# Side-chain swaps in a minibinder for a glutaredoxin-like protein

Target, a glutaredoxin-like protein from Methanospirillum (possibly one domain of it): MGAVFIVYTLEFCPRCEILKDFLTSHQIPFTVADMSSAKALTELRVNGIFVQEAPVLQVDKTFLTSQELFSGDAINEQRILQLC

Starting minibinder, 73 residues: SNLNVSAAEVREARRFFRRVRADLRRVLRAQGGGPEAEEAVTAHFRIFGERYAEQNPHLRGVADEITDEMLAQ

Backbone model:
């Protein structure tokens, strides 16, 4: 069974669009969660994720913050693909 | 049980719970204030407390106590 990818997003989030485009281009299915919602906030905090910055990528039980996903505007592709 | 929980662990858990409730208040009050927002904060904070206790079984007694105290305020 393939890993479950969840992208936590906010409005006006260029990095969120870059991440979603990357996953789509690699044919990786994902769902989107509104990072400003109480449900998403609760899930992130329970797992020790306190960052305010979107995106956050969850792959099964692994969480990558925006700072871990990107170097500047360049997505860290291998870091994400290793989770597949 | 709280028997093997250090005072430092209790302080850290309490700081963590305060921060989470503040975050929930910020997010939920921004969507509209009043009694409905406060009820939503209470509901989500209770869910957080239970999930935290589930993930940290050795802290369940502490987590349950902090949750109850902060909701009773």

The site was a helical stretch of the target, A38 to N47, with flanking loops. It mixed nonpolar side chains (A38, L41, V46, F50) with charged ones (K39, E43, R45), and the binder faced it with two helices. All structures and binding effects here were computed, and none was tested experimentally. Each mutant was built on and compared with the baseline, the best design up to that point.

## 1. R19Q + Q55R

Predicted binding for R19Q + Q55R was about equal to the baseline's. On helix 1, Q19 lost R19's contact with target F50. On helix 2, R55 still touched target V46 and added hydrogen bonds to its backbone and to N47. Loss and gain may have cancelled, and neither swap was kept.

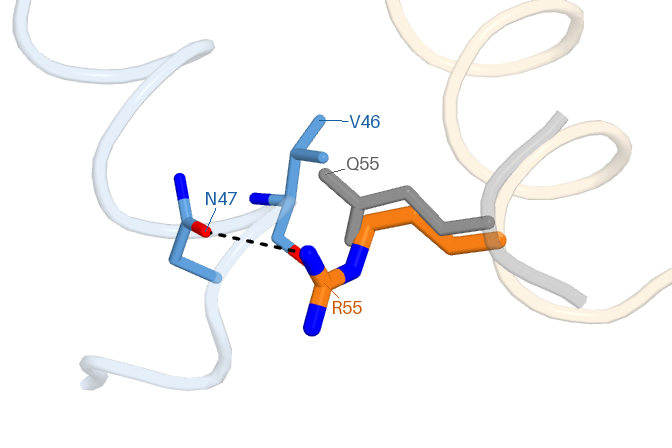
Q55R near target V46 and N47, with the old side chain gray, the new one orange and target residues blue. Here and below, any dashes link polar atoms that lie close in one sampled model; a bond that most other predictions lack is treated as absent in the text.

## 2. D23S + R51L

D23S + R51L was predicted to reduce affinity. The swaps removed both salt bridges, D23 to target R45 and R51 to target E43, and the mutant could not be placed reliably. Losing these complementary charges was a plausible cause.

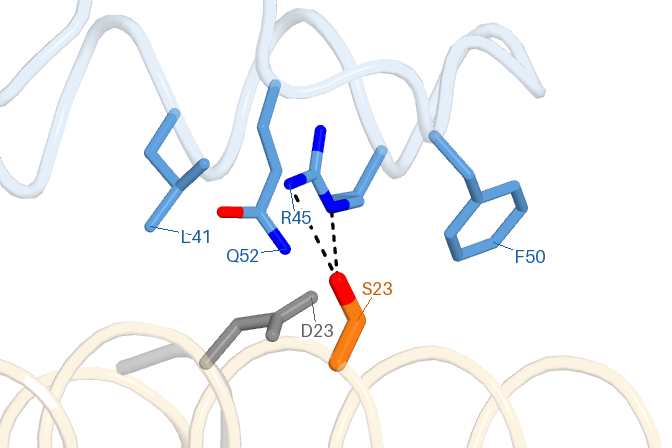
D23S beside target L41, R45, F50 and Q52.

## 3. D23Y + F48Y

The computed binding outcome for D23Y + F48Y was a large loss against the baseline. D23 had touched target L41 as well as R45, while F48 had rested on target R45 and V46. No dependable pose emerged, perhaps because one tyrosine erased a charge and the other added a hydroxyl to a packed surface.

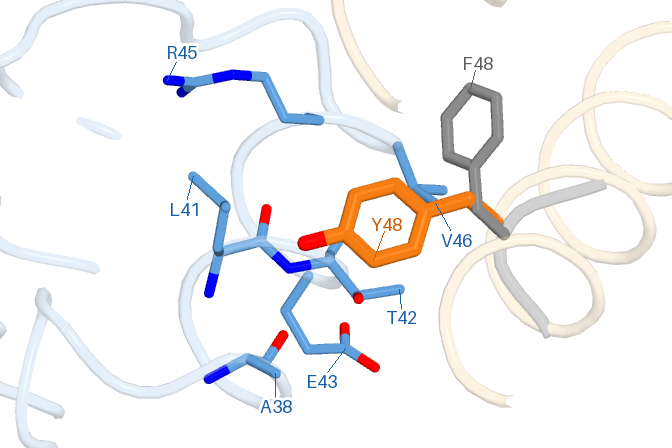
F48Y laid onto the baseline pose, near target T42, R45 and V46.

## 4. D23Y + L28K

Judged against the baseline, D23Y + L28K gave greatly diminished predicted binding. Besides removing the bridge to target R45, it put a charge where L28 had met target A38, whose methyl group offers lysine no polar partner. The binder's placement became uncertain.

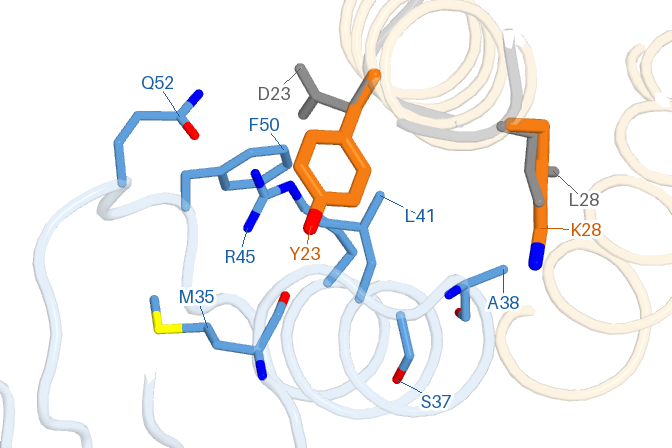
D23Y + L28K laid onto the baseline pose, near target A38, L41 and R45.

## 5. V20M + L24M

Modelled binding for V20M + L24M was worse than the baseline's. V20 had lain against target R45 and F50, and L24 against target A38 and L41. Longer, more flexible methionines may have fitted these spaces poorly, though no trustworthy pose showed how.

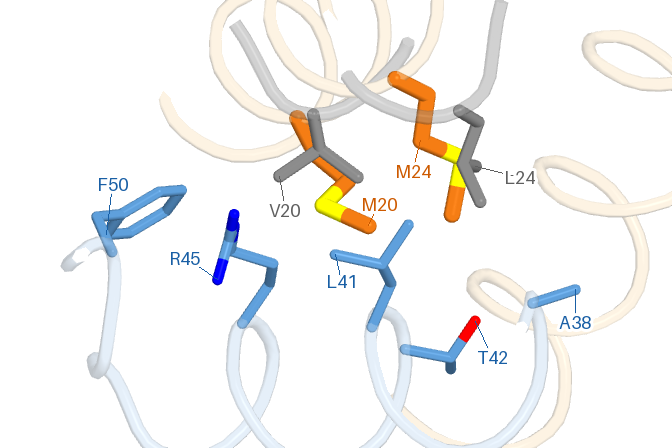
V20M + L24M among target A38, L41, R45 and F50.

## 6. R19G + F48M

R19G + F48M was predicted to reduce affinity sharply. Glycine removed the side chain touching target F50, and methionine replaced the ring against target R45 and V46. The mutant found no clear pose, possibly reflecting poorer packing and glycine's tendency to loosen helices.

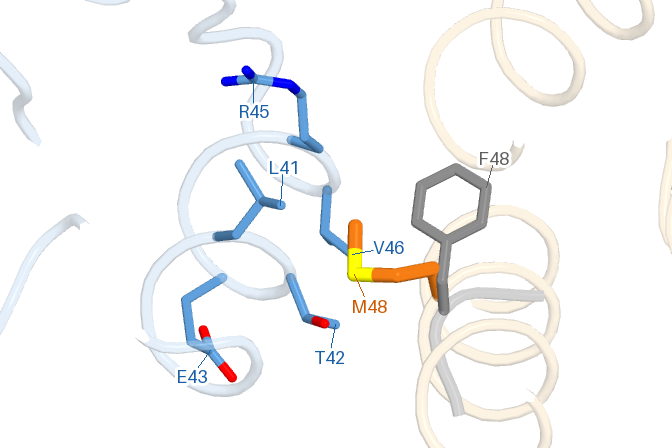
F48M laid onto the baseline pose, near target T42, R45 and V46.

## 7. R19Q + N56R

The expected binding outcome for R19Q + N56R was a gain, and both swaps entered the baseline. This time Q19 kept the contact with target F50. In a binder loop, N56 had made no lasting target contact, whereas R56 hydrogen-bonded to the backbone of target V46. Arginine's longer reach may have helped, although that swap was not tested alone.

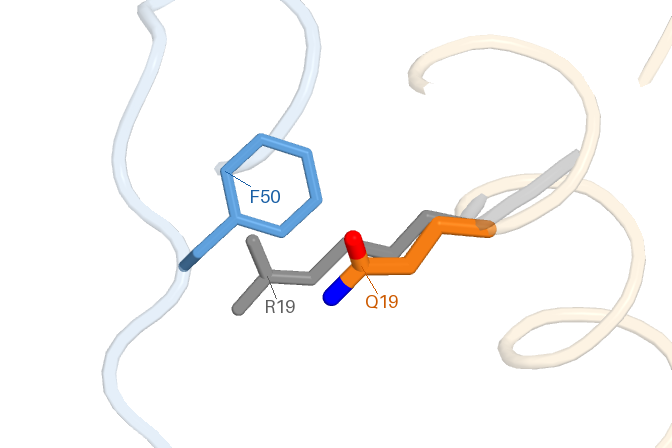
R19Q beside target F50.

## 8. F16G + R51Y

Against the new baseline, F16G + R51Y gave much weaker predicted binding. F16 had leaned on target F50, while R51 had paired with target E43 and touched V46. The complex became poorly defined, and lost packing, lost charge or a looser helix could each have contributed.

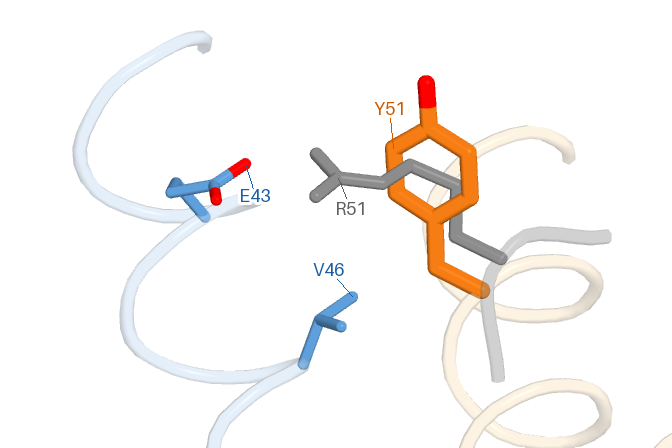
R51Y beside target E43 and V46.

## 9. V20R + H44V

Computed binding for V20R + H44V was far worse than the baseline's. V20 had sat against target R45, so arginine there probably brought crowding and charge repulsion. Valine also shortened the side chain that had reached target A38. No convincing pose resulted.

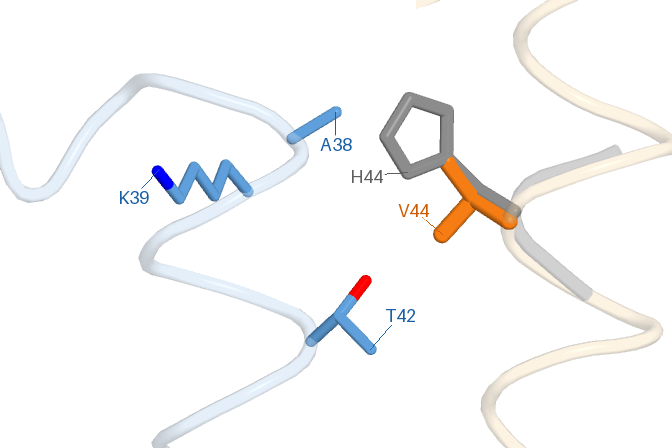
H44V laid onto the baseline pose, near target A38, K39 and T42.

## 10. D23F + R56V

D23F + R56V was classed as strongly affinity-reducing in the predictions. These nonpolar side chains could form neither the salt bridge to target R45 nor the hydrogen bond to the backbone of target V46, which may explain why the binder had no settled position.

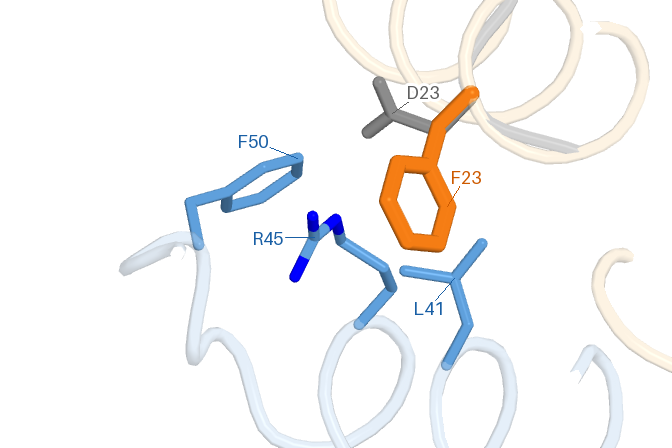
D23F laid onto the baseline pose, near target L41, R45 and F50.

## 11. D23L + F48H

For D23L + F48H, the modelled binding outcome was a heavy loss. Leucine resembles aspartate in shape but cannot balance the charge of target R45, and histidine offered target R45 and V46 a smaller, more polar ring. Either could have mattered, and the pose was unresolved.

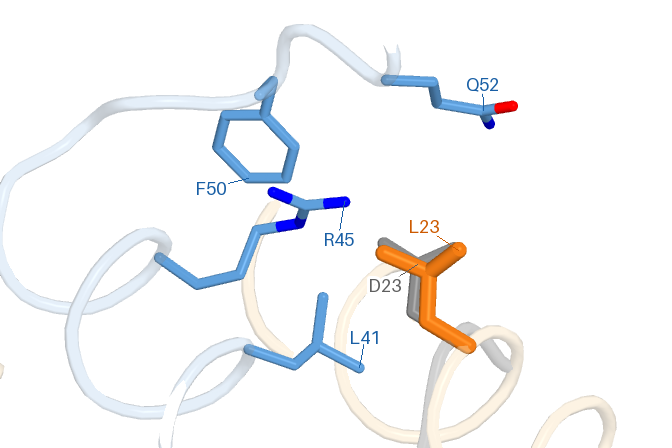
D23L laid onto the baseline pose, near target L41, R45, F50 and Q52.

## 12. F48S + R51W

Relative to the baseline, F48S + R51W greatly weakened predicted binding. The binder adopted a different pose, with S48 against target L41 and W51 against target M35, S36, L41 and Q52. These contacts apparently could not make up for F48's packing and R51's bridge to target E43.

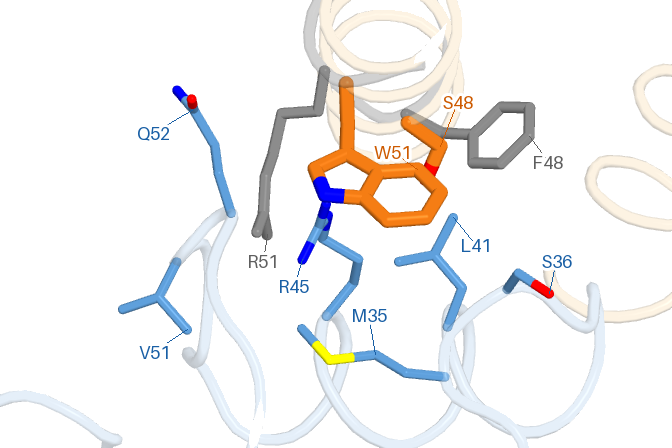
F48S + R51W with the old binder laid onto the new pose, near target M35, S36, L41 and Q52.

## 13. V20A + L28V

Predicted binding for V20A + L28V was far better than the baseline's, and both swaps were carried forward. Their own contacts dwindled: A20 only grazed target R45, and V28 hardly reached target A38. Elsewhere, F16 gained contact with target G48, and F48 with target T42. Smaller side chains may have let the helices settle better, though neither swap could be credited separately.

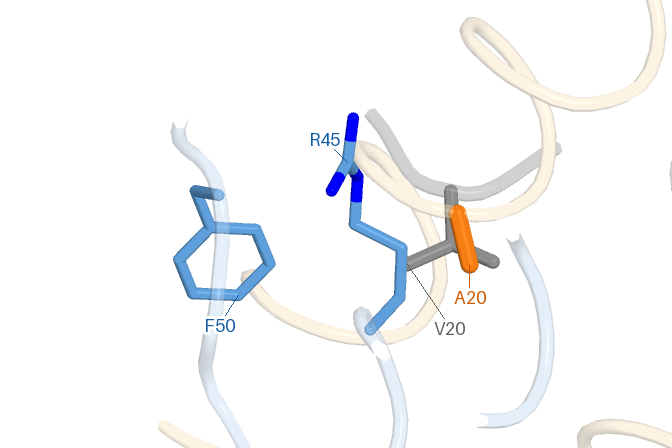
V20A beside target R45 and F50.

## 14. F16L + Q55F

F16L + Q55F was expected to lower affinity substantially. Leucine replaced the ring against target G48 and F50, while phenylalanine could not supply the hydrogen bond that Q55 now made to target N47. The mutant lacked a reliable pose, leaving the cause uncertain.

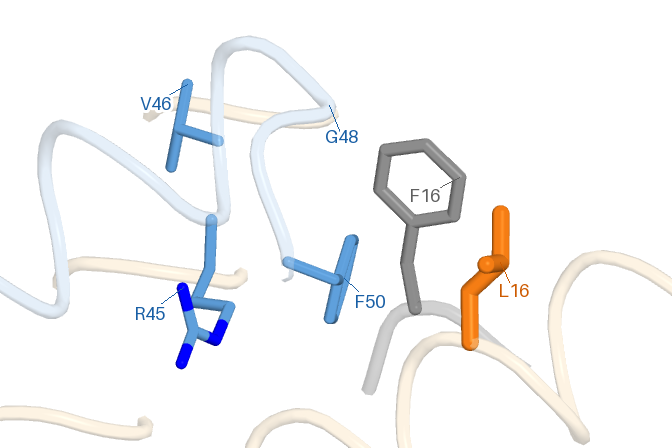
F16L near target R45, V46, G48 and F50.

## 15. F16Y + D23N

The computed binding outcome for F16Y + D23N was a large loss. Both swaps were chemically modest, adding a hydroxyl near target G48 and F50 and neutralizing the partner of target R45. Yet no firm placement survived, suggesting that similar shape was insufficient at one or both positions.

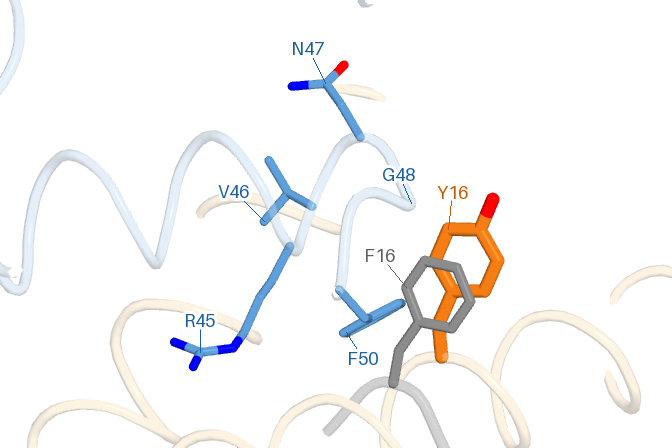
F16Y near target R45, N47, G48 and F50.

## 16. F16Q + H44W

Compared with the baseline, F16Q + H44W improved predicted binding, and both swaps were kept. H44 had touched only target A38, whereas W44 spread across A38, K39 and T42. Q16 retained target F50 but lost G48. Meanwhile, A20 settled against target R45, and F48 left target T42. Tryptophan's broad ring plausibly outweighed the lost contacts, though Q16 may also have contributed.

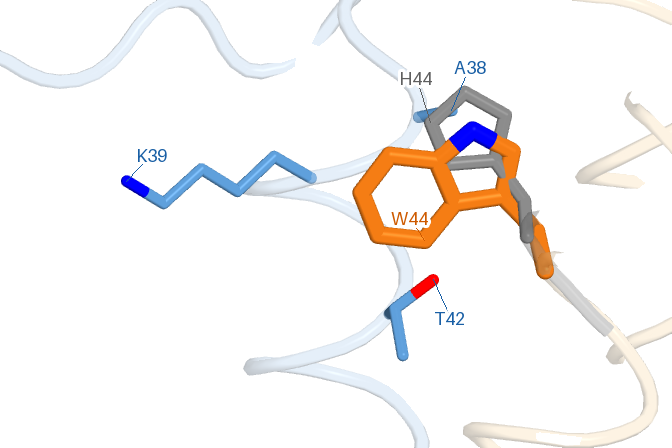
H44W beside target A38, K39 and T42.

## 17. D23S + R56N

Modelled binding for D23S + R56N was far worse than the baseline's. D23 had bridged to target R45 and now also hydrogen-bonded to target Q52, while R56 had reached the backbone of target V46. Shorter, neutral replacements probably could not maintain this network, and the pose became indeterminate.

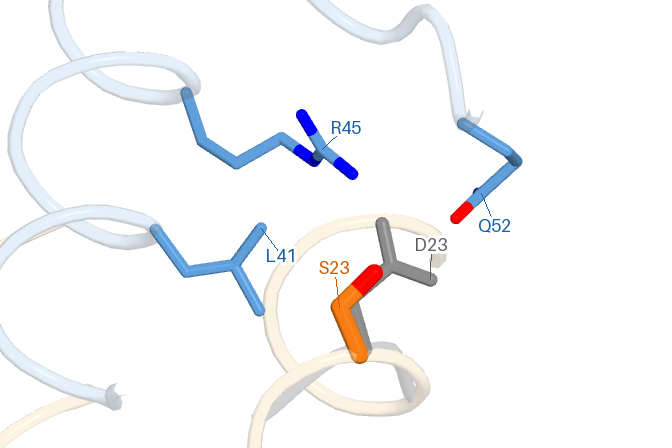
D23S laid onto the baseline pose, near target L41, R45 and Q52.

## What the target wants from a binder

The best design was mutant 16, carrying F16Q + R19Q + V20A + L28V + H44W + N56R. It was predicted to bind far better than the start, with a confidently modelled interface.

Its sequence: SNLNVSAAEVREARRQFRQARADLRRVVRAQGGGPEAEEAVTAWFRIFGERYAEQRPHLRGVADEITDEMLAQ

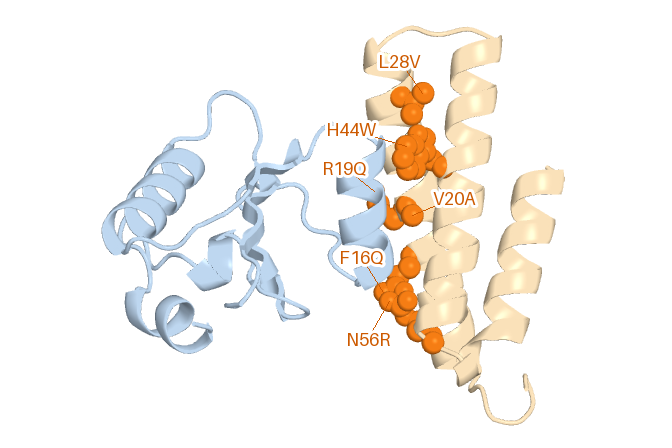
The final complex, with the target pale blue, the binder pale orange and side chains differing from the start as orange spheres.

Because swaps came in pairs, preferences at single positions remained inferences. The predictions favored complementary charges: binder D23 opposite target R45, and binder R51 opposite target E43. They also favored phenylalanine at 48, against target R45 and V46. Every mutant that replaced one of these three binder residues fared worse.

Around that core, the predictions favored a broad aromatic at 44 over target A38, K39 and T42, a long hydrogen-bond donor at 56 for the backbone of target V46, and a polar side chain at 55 for target N47. Small nonpolar residues suited 20 and 28. Glutamine served at 16 and 19 beside target F50, although the contacts did not explain why the Q16 mutant gained while those with L16 or Y16 lost.

The models argued against removing either salt bridge, putting long or positively charged side chains at 20 or 28, and introducing glycine into the binding face of helix 1.